Biochemist: The target is a helix-turn-helix domain-containing protein from Vagococcus: MFELENDFSWKIRQKRAKQMLTKEEASSCIGISRRTYSLVETGQLNKVTRTVYEKLVNWLLDDKEAI

The starting antibody Fv, numbered sequentially along each chain, is: VH: EVQLVESGGGLVKPGGSLKLSCAASGFTFSNYWMSWVRQTPEKRLEWVAMINPDGSYIYYPDSVKGRFTISRDNAKNTLYLQMSSLRSEDTAMYYCARFTRGSGLAYWGQGTLVTVSS VL: DIQMTQSPASQSASLGESVTITCLASQTIDFALAWYQQKPGKSPQLLIYAADNLVDGVPSRFSGSGSGTKFSFKISSLQAEDFVSYYCQQAEDSPRTFGGGTKLEIK

This is the structural model for those sequences.
């Protein structure tokens, strides 16, 4: 399990809001469940698997305009 | 230039069916999430369907779930909306729209009118 | 579903005046709010996304502000072409929902 940094939920929330994505759409782009996404975004889940961690980080670093 | 052209609207009786089409050009259709948005005679706007590039994610609000089916044919650059069990409250102008990250629905077609009336 | 309450439903104003339109969300949507303009017989056109970001090419007399649950859209120095309808739309959660619209009419 990987522990998320203190400001990880804030970074996630900021990117989704700026891209005008719903939680369902963001979780689909990331490739995780909507439930997992919501728990990470709200700070209720701060330890995740390596696979989930890599998907979240890859999405945070993605600059594409197309979804 | 991005173009979206809807067709297939018309007059239908309650309980009937229609299939709408949206022809897309001026962009790589297969890269984009697409949606249908409708505007009622009272000018209310409602999101009715969303589909991702490969069709693996589809969303419907409860008002149309089970009655409407969104689909796409990426080889033909065409988005579809199959409507069945139509009701009078489904009367609206139906718009095809392209989602663009960072700017939402910046590209809309001209719309196609669906009238559900006895 | 997140309900968007847009006010006023209609507004009269004169050329050169300023107007403000308000949208209230039933729960927080952070910055996930867009503003659209709709001219008669046309589809909606996006003006503002993420509460306060103008789409390229939109005149600077249009502005947006707010966060959380209360959002404002302002047109300064009204032009003749601005007397059309405006809608807000949240993109925080599915389904995306629109405000009821504001029709702006010339006095």
């Amino acid at each position: 399990m990987f522990e998320l940094e203190n400001d990880f939920s804030w970074k996630i929330r900021q990117k989704r809001a700026k891209q005008m994505l719903t939680k369902e759409e963001a979780s689909s782009c990331i490739g995780i469940s909507r439930r997992t996404y919501s728990l990470v975004e709200t700070g209720q889940l701060n330890k995740v698997t390596r696979t989930v961690y890599e998907k979240l980080v890859n999405w945070l670093l993605d600059d594409k305009e197309a979804i | 230039e991005v173009q979206l052209v809807e067709s297939g609207g018309g007059l239908v009786k309650p309980g009937g069916s229609l299939k709408l089409s949206c022809a897309a050009s001026g962009f790589t259709f297969s890269n984009y999430w697409m949606s249908w948005v409708r505007q009622t005679p009272e000018k209310r706007l409602e999101w009715v369907a969303m589909i991702n590039p490969d069709g693996s994610y589809i969303y419907y609000p409860d008002s149309v779930k089970g009655r409407f089916t969104i689909s796409r044919d990426n080889a033909k650059n065409t988005l579809y909306l199959q409507m069945s069990s139509l009701r009078s409250e489904d009367t609206a102008m139906y718009y095809c729209a392209r989602f663009t990250r960072g700017s939402g629905l910046a590209y809309w077609g001209q719309g196609t009118l669906v009238t559900v009336s006895s | 579903d997140i309900q968007m309450t847009q006010s006023p439903a209609s507004q009269s104003a004169s050329l050169g005046e300023s107007v403000t339109i308000t949208c209230l969300a039933s729960q927080t949507i952070d910055f996930a709010l867009a503003w659209y303009q709709q001219k008669p017989g046309k589809s909606p056109q996006l003006l503002i996304y993420a509460a306060d970001n103008l789409v390229d090419g939109v005149p600077s007399r249009f502005s947006g502000s707010g966060s959380g649950t209360k959002f404002s859209f302002k047109i300064s120095s009204l032009q003749a072409e601005d007397f059309v309808s405006y809608y807000c739309q949240q993109a925080e959660d599915s389904p995306r929902t629109f405000g009821g619209g504001t029709k702006l009419e010339i006095k």

Where do they meet?

Structural biologist: Every structure and binding outcome here is a computer prediction, not a measurement. I'll give antibody residues their chain names; the rest are the target's. The light chain covers the M20–T22 loop and forms salt bridges with R13, R16, E25 and R34. The heavy chain lies against Q19, L21, the helix bearing E24, E25 and S28, and the target's tail.

Biochemist: Light-chain D30 pairs with R13, and light-chain A32 grazes M20. Claim: the light-chain D30N plus A32G variant binds better than the start. Agree or disagree?

Structural biologist: Agree, it is predicted to bind far better, and becomes the template for further mutations. The asparagine hydrogen-bonds to the R13 backbone and rests against A17, the glycine skims A17 and M20, and light-chain F31 gains Q14 and K18. The loop may fit the helix better, though neither mutation can be credited alone.

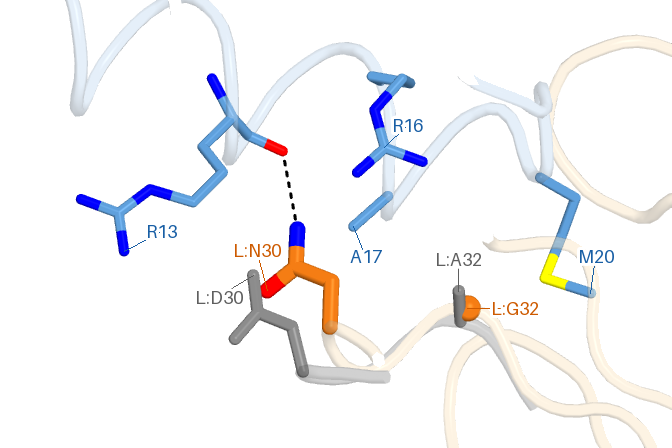
Light-chain D30N and A32G near R13, R16, A17 and M20, with old side chains gray, new ones orange and target residues blue. Each close-up shows one of several predicted models, with close polar atoms joined by dashes; the text counts only contacts that most of the models share.

Biochemist: Heavy-chain W33 lies against E25 and C29. Is W33A expected to increase affinity?

Structural biologist: No, a decrease is expected. Alanine makes no lasting contact, and heavy-chain F99 loses M20 and L21. The large ring probably both covers the helix and supports neighboring side chains.

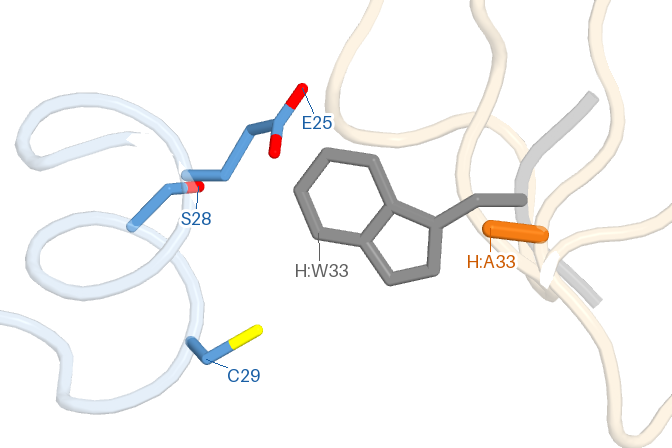
Heavy-chain W33A beside target E25, S28 and C29.

Biochemist: Heavy-chain R98 has no stable target contact, while light-chain A50 brushes A17, K18 and M20. Weaker or stronger with heavy-chain R98V and light-chain A50L?

Structural biologist: Far weaker, by prediction. No reliable pose emerges, so contacts cannot explain it. Leucine might crowd the helix, or losing arginine might unsettle the heavy-chain loop.

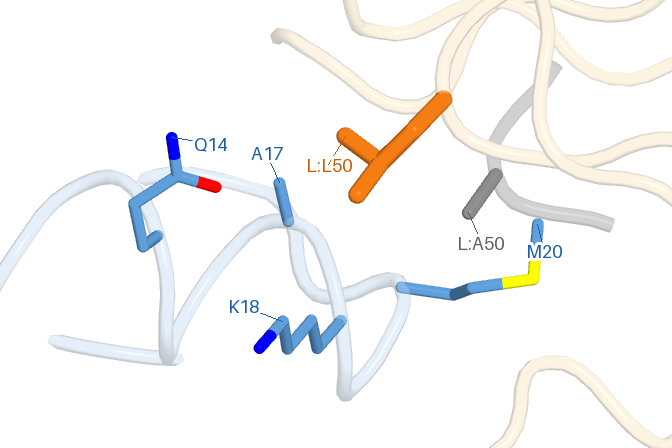
Light-chain A50L beside target Q14, A17, K18 and M20.

Biochemist: Light-chain E92 forms salt bridges with R16 and K23 but sits near E41. Claim: E92D improves on the template. Agree or disagree?

Structural biologist: Agree, modelled binding is better, and this becomes the template. Aspartate keeps both bridges and the backbone hydrogen bond to R16. Being one carbon shorter, it probably escapes repulsion from E41.

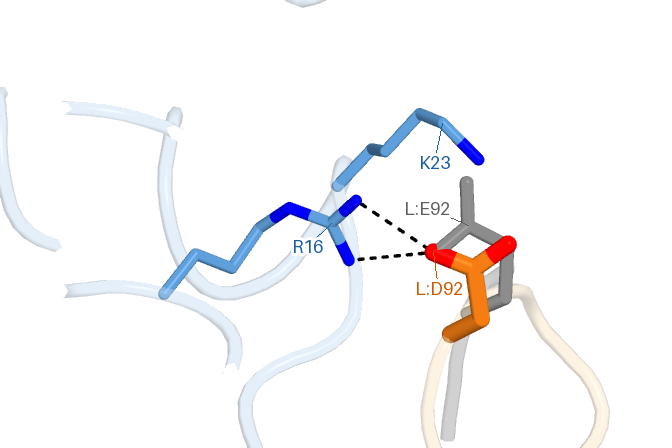
Light-chain E92D with target R16 and K23.

Biochemist: Heavy-chain Y32 touches A66; heavy-chain Y57 lies along E24, E25 and S28, hydrogen-bonding to E24. Should Y32N with Y57W raise affinity?

Structural biologist: No, essentially no change is expected, so the template stays. Tryptophan covers the same residues without the hydrogen bond, and asparagine lets go of A66. Both lost contacts seem dispensable, unless opposing effects cancel.

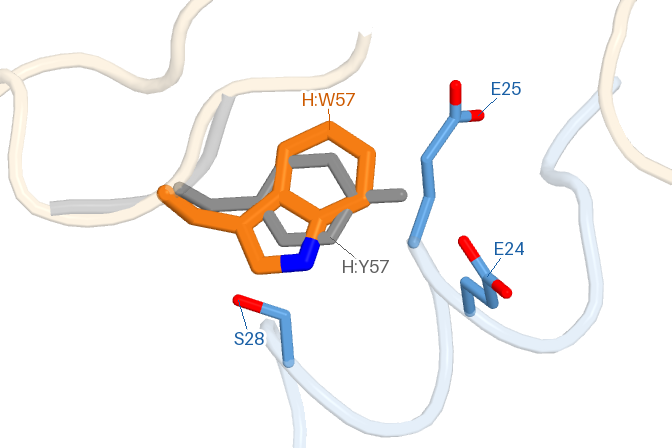
Heavy-chain Y57W with target E24, E25 and S28.

Biochemist: Heavy-chain S103 has no persistent partner on the target. Weaker or stronger with S103Q?

Structural biologist: Neither, in the prediction. Glutamine just reaches M20, and heavy-chain N31 gains a backbone hydrogen bond with I67. These additions apparently matter little, and serine stays.

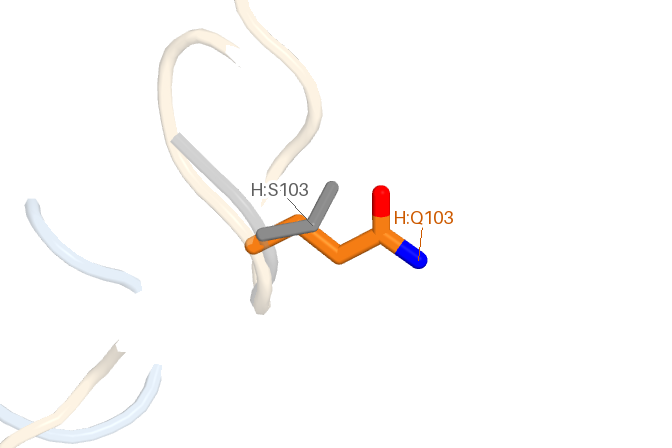
Heavy-chain S103Q, with no target residue close enough to draw.

Biochemist: Light-chain N30 now rests against A17. Claim: the N30R variant is a better binder. Agree or disagree?

Structural biologist: Disagree; it is predicted to bind worse. Arginine lies against R13, bringing two positive charges together, and repulsion likely outweighs that packing.

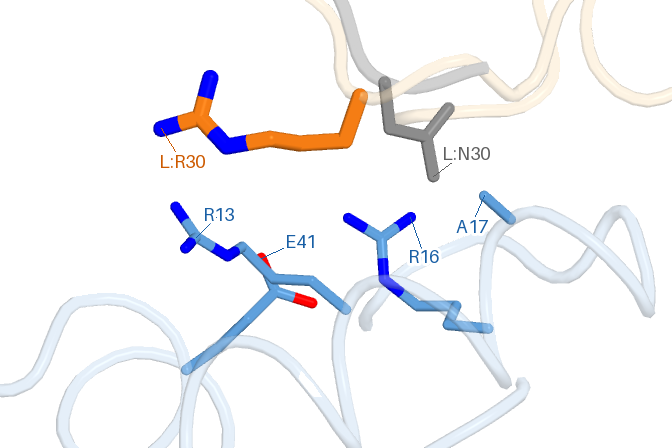
Light-chain N30R near target R13, R16, A17 and E41.

Biochemist: Heavy-chain T100 only grazes E65. Is T100S expected to increase affinity?

Structural biologist: No, it should stay about level, and the template is unchanged. Serine brushes Q19 instead. With so little contact, threonine's extra methyl group seems unimportant.

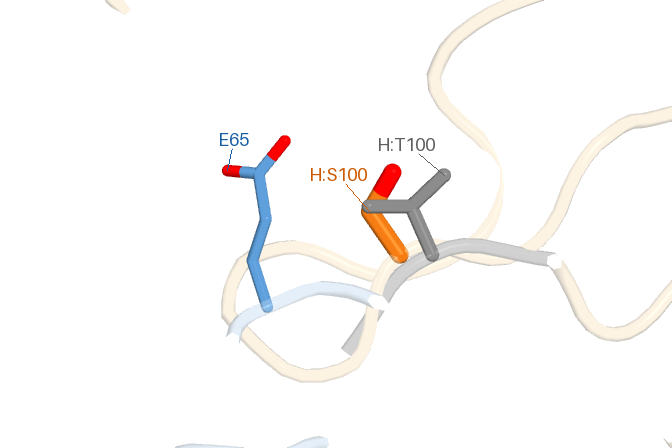
Heavy-chain T100S near target E65.

Biochemist: In the light chain, A50 skims target A17, K18 and M20, N53 brushes target K18, and D92 bridges target R16 and K23. Weaker or stronger with A50R, N53G and D92Y together?

Structural biologist: Far weaker, as computed. Arginine engages K18 and M20 and pairs with E65, while glycine loses contact. Tyrosine lies on R16 but forms neither salt bridge, and light-chain A91 loses its backbone hydrogen bond with T22. Removing the acid is a plausible cause, though the mutations aren't separated.

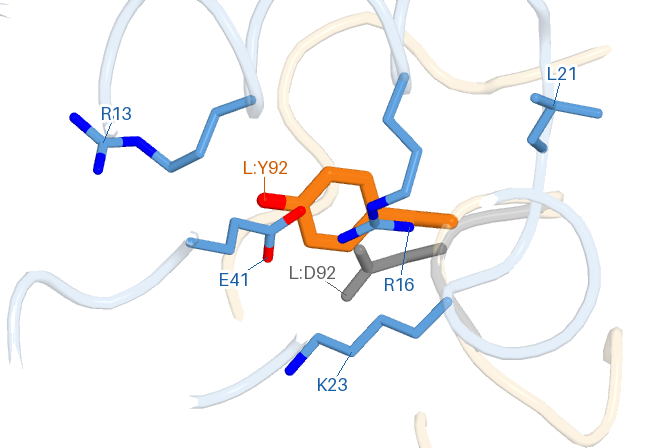
Light-chain D92Y among target R13, R16, L21, K23 and E41.

Biochemist: Heavy-chain T100 grazes E65, light-chain G32 skims A17 and M20, and light-chain S94 hydrogen-bonds to T22. Claim: heavy-chain T100D with light-chain G32V and S94D beats the template. Agree or disagree?

Structural biologist: Agree, predicted binding improves, and all three enter the template. Valine nestles against A17 and M20, and light-chain F31 gains W10. Light-chain D94 keeps the T22 bond and adds packing there, despite nearby E25, while heavy-chain D100 merely brushes Q19. Valine's nonpolar contact is an attractive explanation, but no variant isolates it.

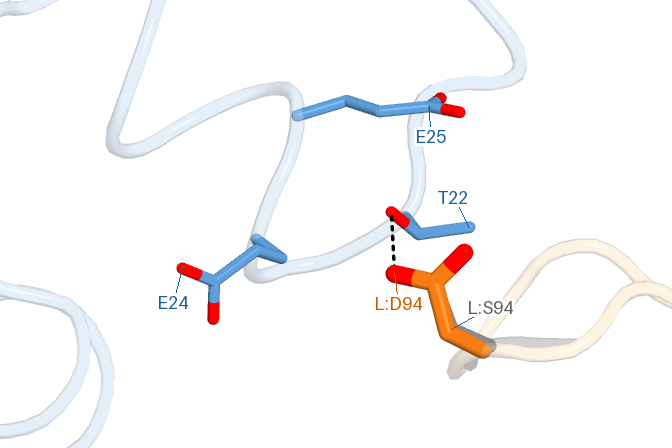
Light-chain S94D with target T22, E24 and E25.

Biochemist: Light-chain F31 covers W10, Q14 and A17, light-chain A34 grazes M20, and light-chain D93 pairs with R34. Should F31L, A34S and D93T together increase affinity?

Structural biologist: No, a decrease is expected. Leucine retains only a slight touch on A17, serine still grazes M20, and threonine skims T22, K23 and R34 without a salt bridge. Lost aromatic packing, lost charge pairing or both could be responsible.

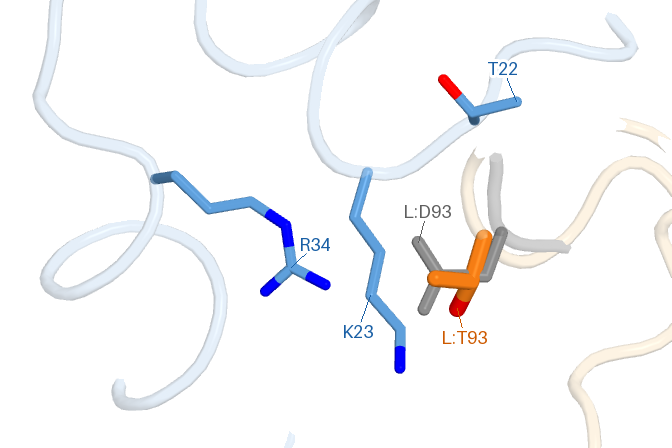
Light-chain D93T near target T22, K23 and R34.

Biochemist: Heavy-chain Y57 still lies along E24, E25 and S28. Weaker or stronger with Y57I?

Structural biologist: Neither, by prediction, so tyrosine stays. Isoleucine hardly reaches S28, and light-chain D94 loses T22. However, heavy-chain Y59 picks up E24 and E25, so a neighboring ring may compensate.

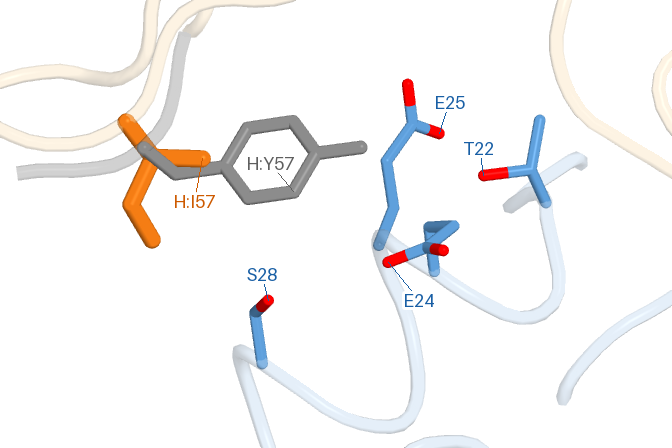
Heavy-chain Y57I near target T22, E24, E25 and S28.

Biochemist: Light-chain D92 holds R16 and K23 through salt bridges. Claim: the D92W variant binds better. Agree or disagree?

Structural biologist: Disagree; modelled binding is far worse. Tryptophan spreads over R13, R16 and A17 and keeps the backbone hydrogen bond, but both bridges vanish, and light-chain N30 loses R13. This single mutation suggests that added surface cannot replace the negative charge, consistent with the tyrosine variant.

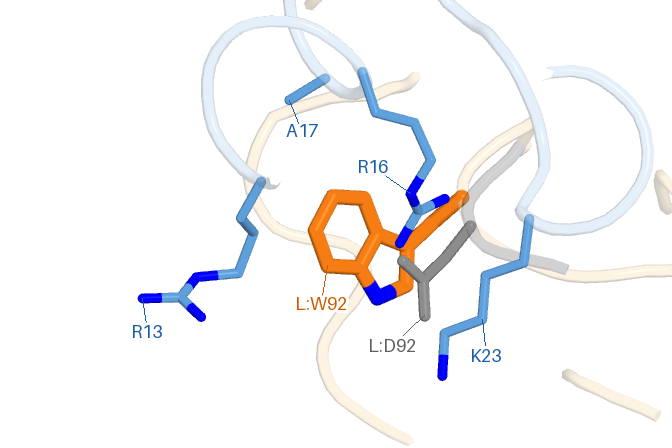
Light-chain D92W among target R13, R16, A17 and K23.

Biochemist: Heavy-chain D100 brushes Q19. Is D100E expected to increase affinity?

Structural biologist: No, little change is expected, and aspartate stays. Glutamate touches Q19 just as lightly. Acid length probably matters little without a close charged partner.

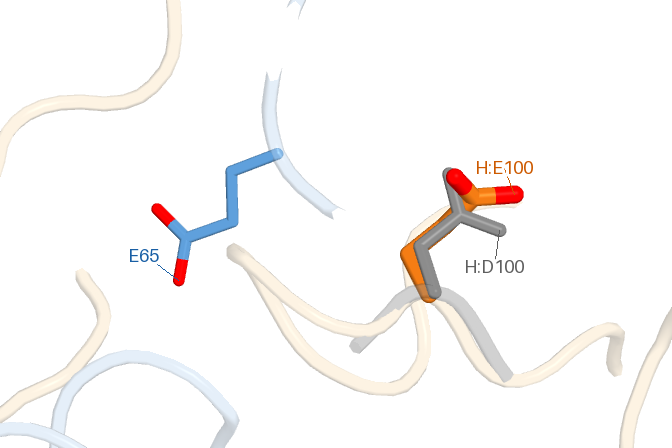
Heavy-chain D100E near target E65.

Biochemist: Heavy-chain S103 now skims K18 and M20, light-chain L33 grazes M20, and light-chain D93 pairs with R34. Weaker or stronger with heavy-chain S103D plus light-chain L33K and D93Q?

Structural biologist: Far weaker is the prediction, with no trustworthy pose to inspect. Lysine may disrupt a normally buried position, and glutamine cannot form the R34 salt bridge, but these explanations are conjecture.

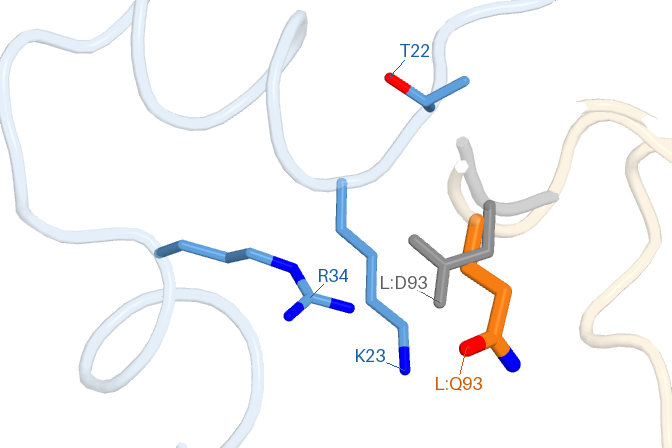
Light-chain D93Q near target T22, K23 and R34.

Biochemist: Which design is best overall?

Structural biologist: The one carrying heavy-chain T100D and light-chain D30N, A32V, E92D and S94D. It has a confidently modelled interface and is predicted to bind far better than the start: VH: EVQLVESGGGLVKPGGSLKLSCAASGFTFSNYWMSWVRQTPEKRLEWVAMINPDGSYIYYPDSVKGRFTISRDNAKNTLYLQMSSLRSEDTAMYYCARFDRGSGLAYWGQGTLVTVSS VL: DIQMTQSPASQSASLGESVTITCLASQTINFVLAWYQQKPGKSPQLLIYAADNLVDGVPSRFSGSGSGTKFSFKISSLQAEDFVSYYCQQADDDPRTFGGGTKLEIK

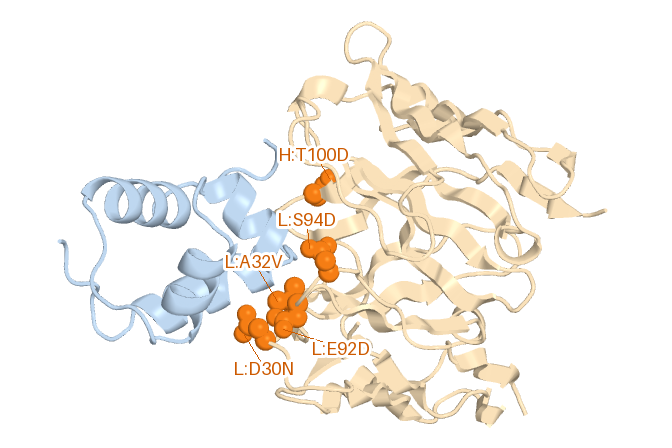
The final complex, with target pale blue, binder pale orange and side chains that differ from the start as orange spheres.

Biochemist: What does this target want from a binder?

Structural biologist: The predictions favor precisely placed charges around a packed M20. The clearest preference is a short acid at light-chain 92, facing R16 and K23. The best design also pairs light-chain D93 with R34 and light-chain R96 with E25, and bonds the light-chain A91 backbone to T22, though none is tested alone.

For packing, they favor a large ring at heavy-chain 33 against E25 and C29. Along the R13 helix, they favor neutral, polar light-chain N30, aromatic light-chain F31 and compact, nonpolar light-chain V32, largely on evidence from combined mutations. Heavy-chain 57 and 100 tolerate the substitutions tried.

They disfavor arginine beside R13, bulky aromatics replacing the light-chain 92 acid, and cutting heavy-chain W33 down to alanine. Larger residues at light-chain 50, a charge at light-chain 33 and neutral residues at light-chain 93 also warrant caution, although each appears only alongside other mutations.